# Designing a minibinder for an Adhaeribacter nuclear transport factor 2 family protein

Target sequence: MKSKILLTLFIFFGCVTHLMAQSLDDQSKILQKCIELPALQTHYPRTDNGTLKPLYVMQHAVSFPGNLNVTKNGKPVAFKSKEEVKTNGISAFFLFREFKVTQNSAQVDFAYYYNFQGTYEEFVPVTLELQKTGNTWSITQSKIQEK

Starting binder: SAEEEARAERISAALDRRFGSPSGSGSSSSDRDAPSDDELVNFVLWAALVFFDFQSEDFKTLDEFRQQLKAELASTPGSPAERRAAVVRKAVAR

Backbone model:
């Protein structure tokens, strides 16, 4: 009797972890689309020799799993709390207002803040609508308030 | 207050960097640089969210804040400078 109950709980737990893995994959793919937007690329911080510096997502209005697999130029994107952004002097970051993902559609609303001198005075607001076909997410509508 | 004035100046400076200065623009030659009402409100909203230490629960009322800014803009006829000043003043009066 105990072994049947334990097996049932294990099967249930396996189903929950599978659903979480699918959600993480979708979140990663959609975030990757945000990070690759052409309008944002010139604002990303680089060393003197052009090497990309770390990119950051502020964990504030929208929270992401910290182990989300998102990269830029082979470097992982770091997820930092609002307090970490403030105390570590992070000068450029993504801030999401909305990150709504259904099975086949997504709606994303964020701004990329950059090039500030302690004030976050430069930013690019972005609104995206995305659709999933198979395992691929595509941007179907974008509104980017670039200069 | 002095704090509100400083905040308003910071947002106005950010608007000038993004859209250009409205002063002396009675005969602007660059219509593509002028923001629509929605663009202006959205930009001021995002500037206010970071410039003022908003808490995470403040994002639950973000649509209401956006509507308040839109209402202020709609009730303010006048030059681009006057309309920008009105929206900025409304945003910092929280």
């Amino acid at each position: 009797m105990k072994s049947k109950i334990l097996l049932t709980l294990f099967i249930f737990f396996g189903c929950v972890t599978h659903l979480m893995a699918q959600s993480l994959d979708d979140q990663s793919k959609i975030l990757q689309k945000c990070i690759e937007l052409p309008a944002l690329q010139t604002h990303y911080p680089r060393t003197d020799n052009g090497t990309l510096k770390p990119l950051y997502v502020m964990q504030h209005a929208v929270s992401f799993p910290g182990n989300l697999n998102v990269t830029k130029n082979g470097k992982p994107v770091a997820f930092k709390s609002k307090e970490e952004v403030k105390t570590n002097g992070i000068s450029a970051f993504f801030l999401f207002r909305e990150f709504k993902v259904t099975q086949n559609s997504a709606q994303v609303d964020f701004a990329y803040y950059y090039n500030f001198q302690g004030t976050y005075e430069e930013f690019v607001p972005v609104t995206l609508e995305l659709q999933k076909t198979g395992n691929t997410w595509s941007i179907t509508q974008s509104k980017i308030q670039e200069k | 207050s002095a704090e509100e004035e400083a905040r308003a100046e910071r947002i106005s400076a950010a608007l000038d960097r993004r859209f250009g200065s409205p002063s002396g623009s009675g005969s602007s030659s660059s219509d593509r640089d002028a923001p629509s009402d929605d663009e202006l409100v959205n930009f001021v909203l995002w500037a206010a969210l970071v410039f003022f230490d908003f808490q995470s629960e403040d994002f639950k009322t973000l649509d209401e804040f956006r509507q308040q800014l839109k209402a202020e803009l709609a009730s303010t006829p006048g030059s681009p400078a006057e309309r920008r000043a009105a929206v900025v003043r409304k945003a910092v009066a929280r």

All structures and binding effects described here are computed, and none are measured.

## Step 1

Q: Is R17N positive, negative or null for predicted affinity?

A: Strongly negative, most likely. In the starting binder, our first reference, Arg17 on helix 1 lies against the target's Glu122. With asparagine, the model cannot place the binder reliably. The long, positive side chain probably suits this acidic spot in a way that a short, neutral one cannot. The reference stays.

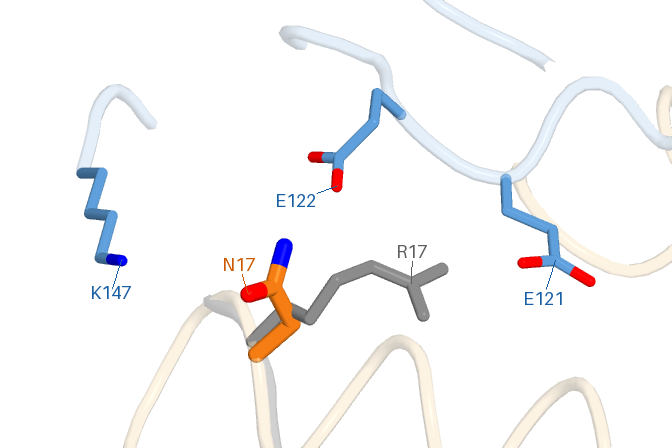
R17N laid onto the earlier pose near target Glu121, Glu122 and Lys147, with the old side chain gray, the new one orange and target residues blue. Here and below, any dashes link polar atoms that lie close in one sampled model; the text counts only contacts that most of the models share.

## Step 2

Q: With L62E, is predicted binding tightened or loosened?

A: Seemingly neither. The binder's Leu62, on helix 3, rests against target Arg97. Glutamate keeps that contact and adds a salt bridge, while binder Asp53 gains another with target Lys86. The cost of stripping water from the charges may cancel what the pairs provide. The replacement is not kept.

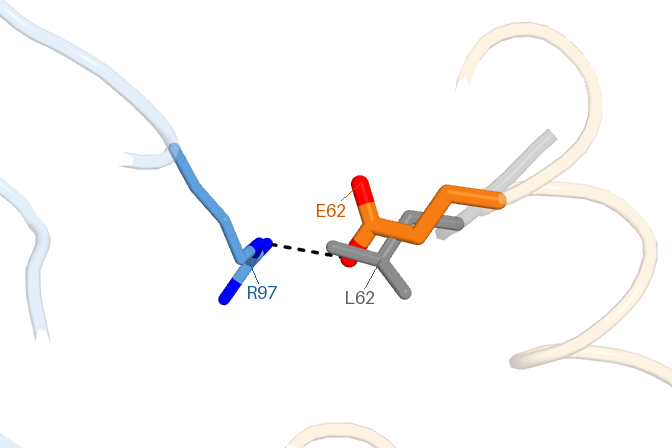
L62E beside target Arg97.

## Step 3

Q: Does A14N weaken or strengthen the binder's modelled grip?

A: It strengthens it. Ala14, on binder helix 1, only grazes target Glu121, whereas asparagine settles against it and hydrogen-bonds to its backbone. Binder Arg10 gains a hydrogen bond to the target's Phe116 backbone and trades contact with target Thr119 for Tyr120, to which binder Arg17 now also bonds.

Binder Asn42 loses its hydrogen bond to target Gln145, and binder Asp53 its salt bridge to target Lys82. A better seating of helix 1 along the target loop apparently outweighs these losses. A14N becomes the reference.

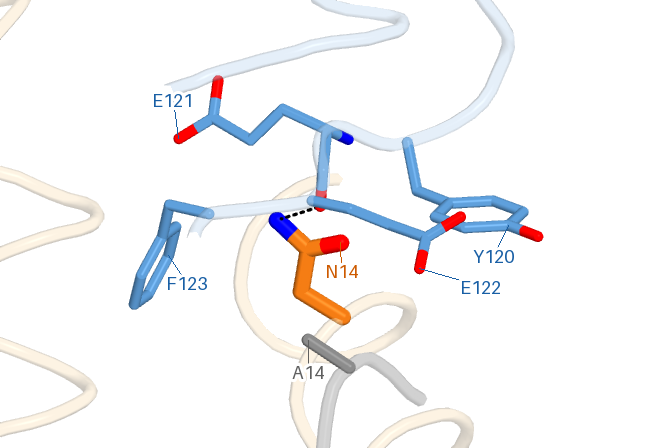
A14N with target Tyr120, Glu121, Glu122 and Phe123.

## Step 4

Q: Is the binder expected to bind better with R17I?

A: No, far worse. Binder Arg17 now lies along target Tyr120 and Glu122, hydrogen-bonding to the first and forming a salt bridge with the second. Isoleucine can make neither bond, and no dependable pose emerges. Together with R17N, this suggests that the position needs arginine's reach, its charge or both. Arg17 stays.

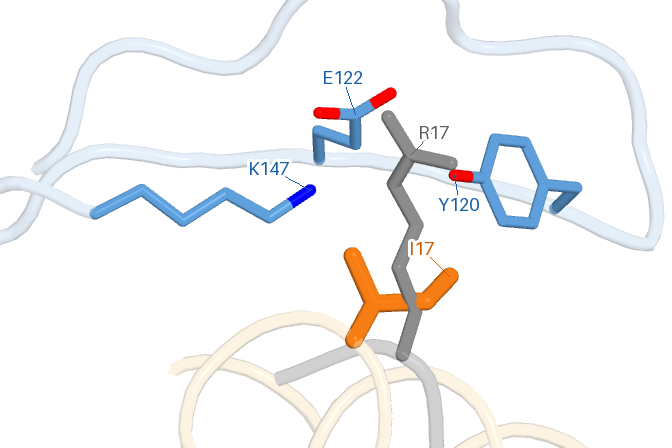
R17I near target Tyr120, Glu122 and Lys147.

## Step 5

Q: Is the L45W variant predicted to bind the target more strongly?

A: No, it appears to bind more weakly. Leu45, on binder helix 2, touches target Arg97, and tryptophan finds no additional partner. Meanwhile, binder Leu62 loses contact with that arginine, and binder Arg18 with target Lys147. The large ring may crowd a spot that leucine already fills adequately. Leu45 is retained.

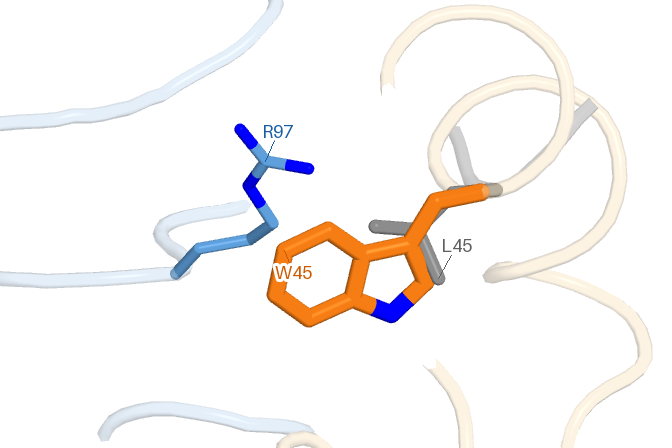
L45W beside target Arg97.

## Step 6

Q: How does W46L rate for predicted affinity: positive, negative or null?

A: Strongly negative, most likely. Trp46, on binder helix 2, nestles among the target's strand residues Arg97, Asp109, Phe110, Ala111, Tyr113, Phe123 and Pro125, and its backbone hydrogen-bonds to Tyr113. The leucine variant has no trustworthy pose. Leucine is also hydrophobic, so the missing ingredient is probably tryptophan's broad, flat ring. The reference is unchanged.

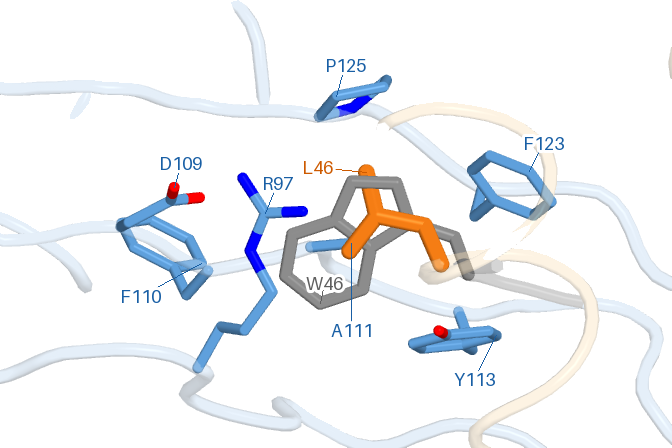
W46L among target Arg97, Asp109, Phe110, Ala111, Tyr113, Phe123 and Pro125.

## Step 7

Q: Does W46D tighten or loosen binding in the model?

A: It loosens it greatly, by the look of it. Of Trp46's partners on the target, aspartate keeps only Arg97, with which it forms a salt bridge. The binder shifts, its Arg10 leaving target Phe116 and Tyr120, and its Arg17 no longer resting against target Glu122. New contacts, such as binder Phe51 with target Tyr120, do not compensate. A charge pair seems a poor substitute for covering this largely nonpolar surface, and Trp46 stays.

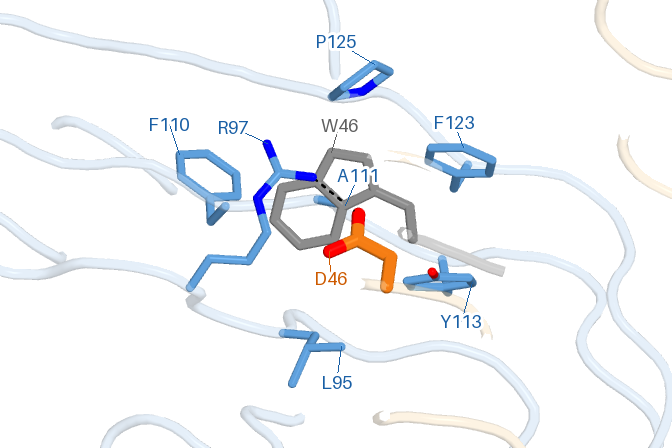
W46D with target Leu95, Arg97, Phe110, Ala111, Tyr113, Phe123 and Pro125.

## Step 8

Q: Would you expect L62P to weaken or strengthen the grip on the target?

A: The prediction is that it strengthens it. Like leucine, proline at this helix 3 position touches target Arg97, but it also reaches target Ala61. Since glutamate made no difference here, the benefit may come from that extra nonpolar contact or from proline's stiffening of the backbone. The reference is now A14N/L62P.

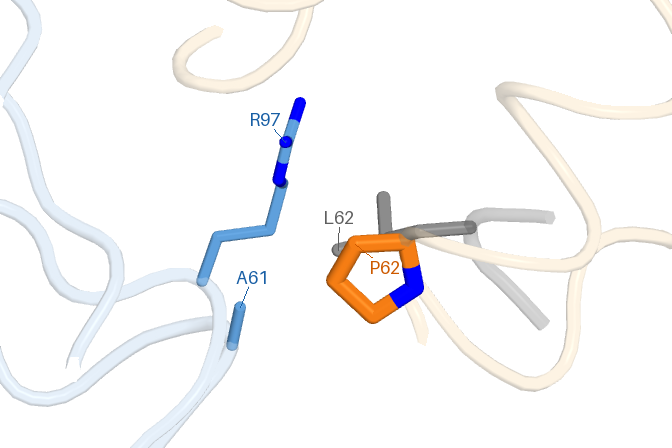
L62P beside target Ala61 and Arg97.

## Step 9

Q: Does the modelled binder bind better with V50D?

A: No, worse. Val50, on binder helix 2, sits against the target's aromatic Phe93, Tyr113 and Phe116. Aspartate holds no lasting contact, probably because burying its charge among these rings is costly. The pose shifts, with binder Arg18 and Glu39 engaging target Gln145, while binder Arg10 and Asn14 lose contact with target Tyr120. The replacement is dropped.

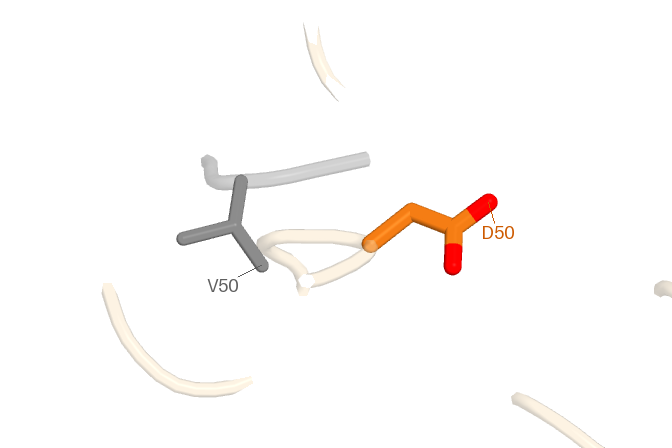
V50D with the old binder laid onto the new pose, and no target residue close enough to be drawn.

## Step 10

Q: Is the F52V variant predicted to bind more strongly?

A: Yes, it appears to. Binder residue 52, in the loop after helix 2, hydrogen-bonds through its backbone to target His60 and Lys82 whether it is phenylalanine or valine. These unchanged contacts do not explain the gain, though valine might favor a suitable loop shape. The reference becomes A14N/F52V/L62P.

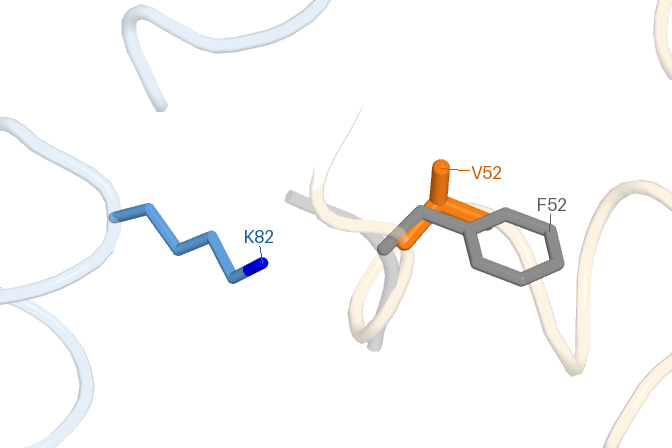
F52V near target Lys82.

## Step 11

Q: Is the computed effect of F51Y on affinity positive, negative or null?

A: Null, most likely. Phe51, at the end of binder helix 2, leans on target Phe116 and bonds through its backbone to target Lys82. Tyrosine preserves both and adds a hydrogen bond to target Glu121, while binder Val50 trades target Tyr113 for Met58. The new bond may merely replace bonds to water. Phe51 stays.

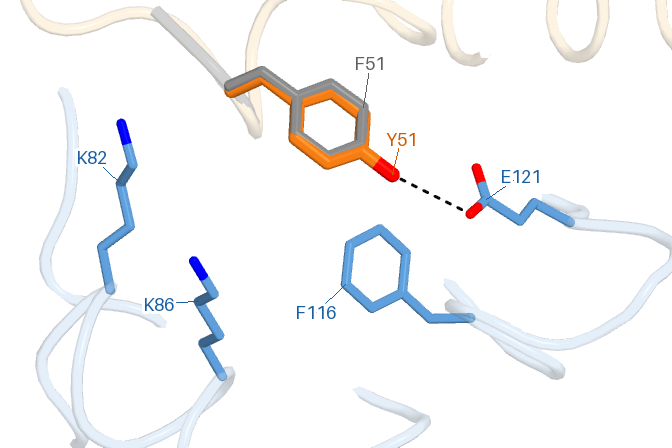
F51Y with target Lys82, Lys86, Phe116 and Glu121.

## Step 12

Q: With N14L, is predicted binding tightened or loosened?

A: Seemingly neither. Leucine keeps binder Asn14's contact with target Tyr120 but cannot hydrogen-bond to the target's Glu121 backbone. Binder Arg10 and Phe51 also lose their links to target Phe116. Asparagine's hydrogen bond therefore looks dispensable. Perhaps what counts is filling more space than alanine does, or leucine's nonpolar surface offsets the losses. Asn14 is retained.

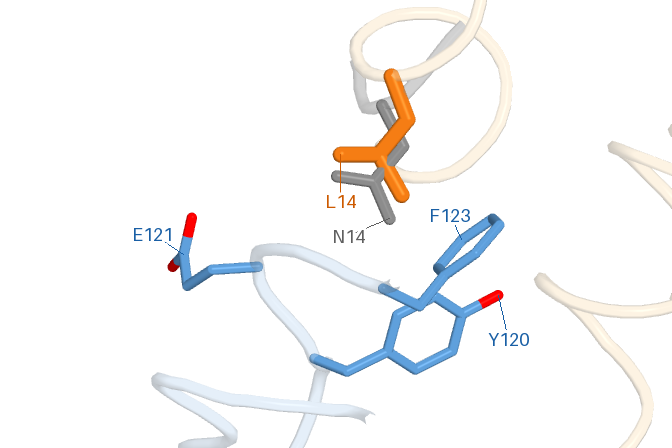
N14L with target Tyr120, Glu121 and Phe123.

## Step 13

Q: Does V50P weaken or strengthen the modelled grip?

A: Neither, the grip is essentially unchanged. In the current reference, binder Val50 touches target Phe93, Leu95, Tyr113 and Phe116, and proline touches them all too. Proline often disrupts helices but seems tolerated near the end of this one. Set beside V50D, this suggests that a compact, nonpolar side chain is what matters. Val50 stays.

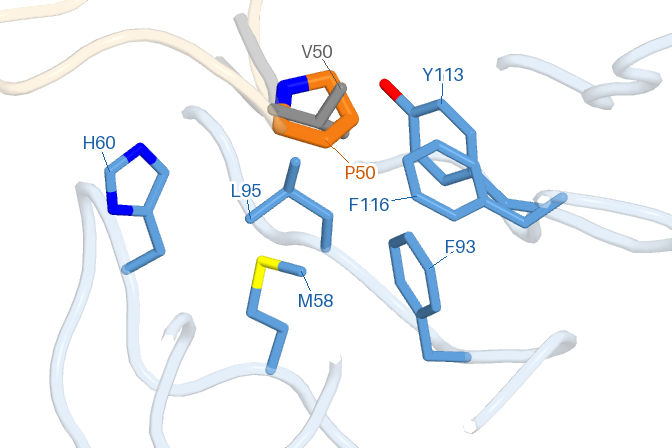
V50P among target Met58, His60, Phe93, Leu95, Tyr113 and Phe116.

## Step 14

Q: Is the binder expected to bind better with W46I?

A: No, far worse. Isoleucine keeps the backbone hydrogen bond to target Tyr113 and still touches target Ala111 and Phe123, but gives up the rest of Trp46's footprint. Binder Arg10 also loses its bonds to the target backbone at Phe116 and Gly118. New links from binder Val50 and Asp53 to target Lys82 do not make up for this. As with leucine and aspartate, the side chain is probably too small, and Trp46 remains.

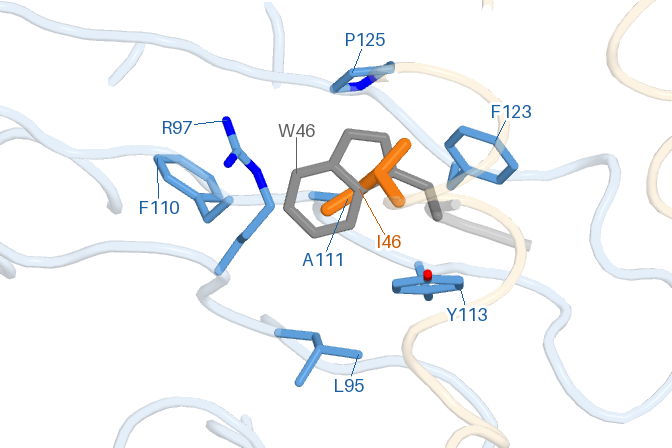
W46I with target Leu95, Arg97, Phe110, Ala111, Tyr113, Phe123 and Pro125.

## Step 15

Q: Is the L49F variant predicted to bind more strongly?

A: No, it appears to bind more weakly. Leu49, on binder helix 2, touches target Leu95 and bonds through its backbone to target His60. Phenylalanine keeps both and also reaches target Ala61 and Arg97. However, the neighboring binder Val50 leaves target Tyr113 for Met58 and Lys82. A similar move cost nothing with F51Y, so the contacts do not fully explain the loss, though crowding is possible. Leu49 stays.

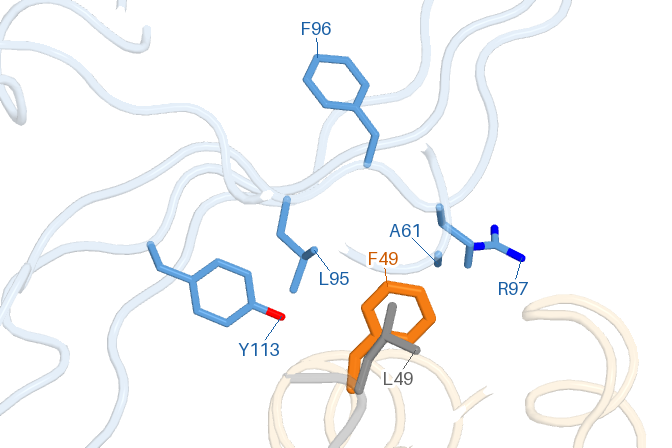
L49F with target Ala61, Leu95, Phe96, Arg97 and Tyr113.

## Step 16

Q: How does F43H rate for predicted affinity: positive, negative or null?

A: Null, most likely. Phe43, on binder helix 2, meets target Phe123, and histidine's smaller, more polar ring appears to serve equally well. Binder Arg10 loses its salt bridge to target Glu121, and binder Arg17 its close fit against target Glu122, with no evident net cost. The reference stands.

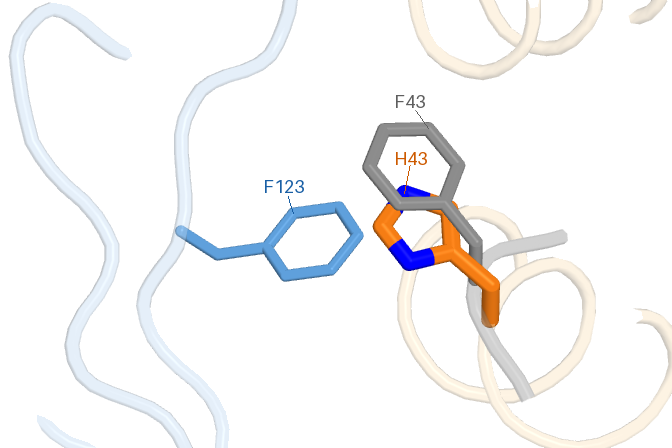
F43H beside target Phe123.

## Step 17

Q: Does F43L tighten or loosen binding in the model?

A: Seemingly neither. Leucine also maintains the contact with target Phe123, which binder Asn14 and Arg18 now touch as well, the latter hydrogen-bonding to its backbone. Binder Arg17 again eases away from target Glu122. Position 43 apparently does not require an aromatic ring, but leucine offers no advantage and is not adopted.

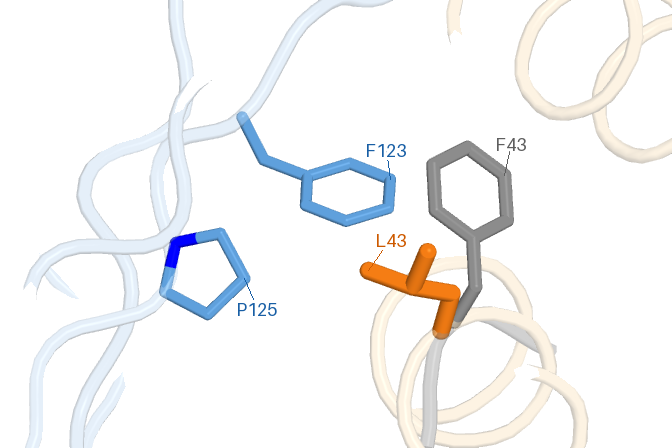
F43L near target Phe123 and Pro125.

## Step 18

Q: Would you expect D63E to weaken or strengthen the grip on the target?

A: Neither, the predicted grip is essentially unchanged. This position on binder helix 3 has no persistent target contact as either aspartate or glutamate, and the charge stays the same. Binder Arg17 once more loses its close fit against target Glu122, so that contact alone seems unlikely to account for the arginine's importance. Asp63 stays.

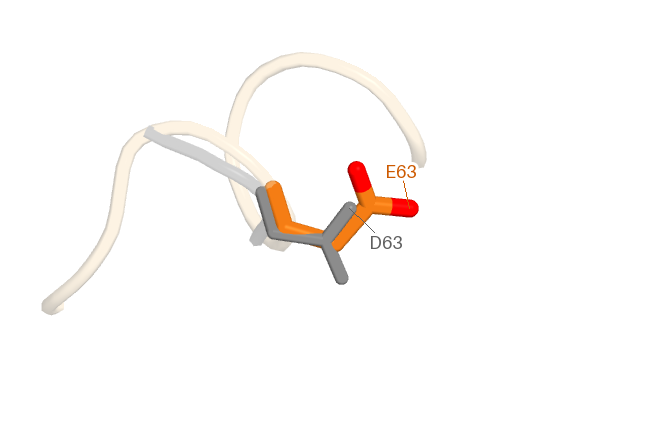
D63E, with no target residue close enough to be drawn.

## What the predictions favor

The best design is A14N/F52V/L62P. It is predicted to bind far better than the starting binder, and its interface is modelled with confidence.

Final binder: SAEEEARAERISANLDRRFGSPSGSGSSSSDRDAPSDDELVNFVLWAALVFVDFQSEDFKTPDEFRQQLKAELASTPGSPAERRAAVVRKAVAR

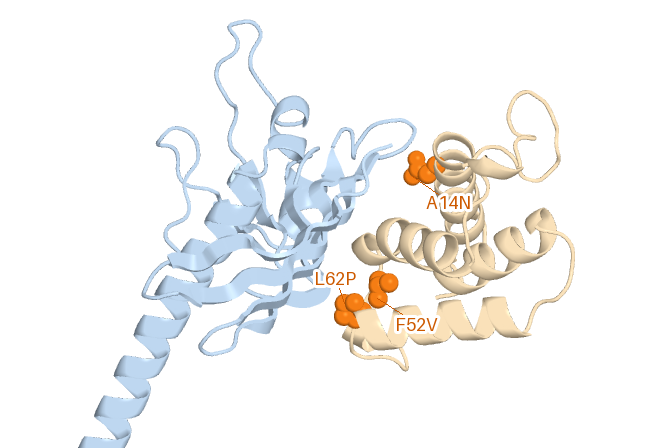
The whole final complex, with the target pale blue, the binder pale orange and the side chains that differ from the start as orange spheres.

The predictions favor tryptophan at binder position 46, spread across the target's strands around Ala111, Tyr113 and Phe123. Beside it, they favor moderately sized leucines at 45 and 49, and a compact nonpolar residue at 50, facing target Phe93, Leu95, Tyr113 and Phe116.

On binder helix 1, they favor arginine at 17, reaching target Tyr120 and Glu122, and asparagine or leucine at 14. Binder Arg10 also grips this target loop, though it is never replaced. At the other side of the interface, valine is preferred at binder position 52, and proline at 62, against target Ala61 and Arg97. Binder positions 43, 51 and 63 tolerate the alternatives tried.

The replacements to avoid are those that shrink binder Trp46, remove Arg17, put a negative charge at 50 or add bulky rings at 45 or 49. An extra salt bridge or hydrogen bond does not by itself promise better predicted binding.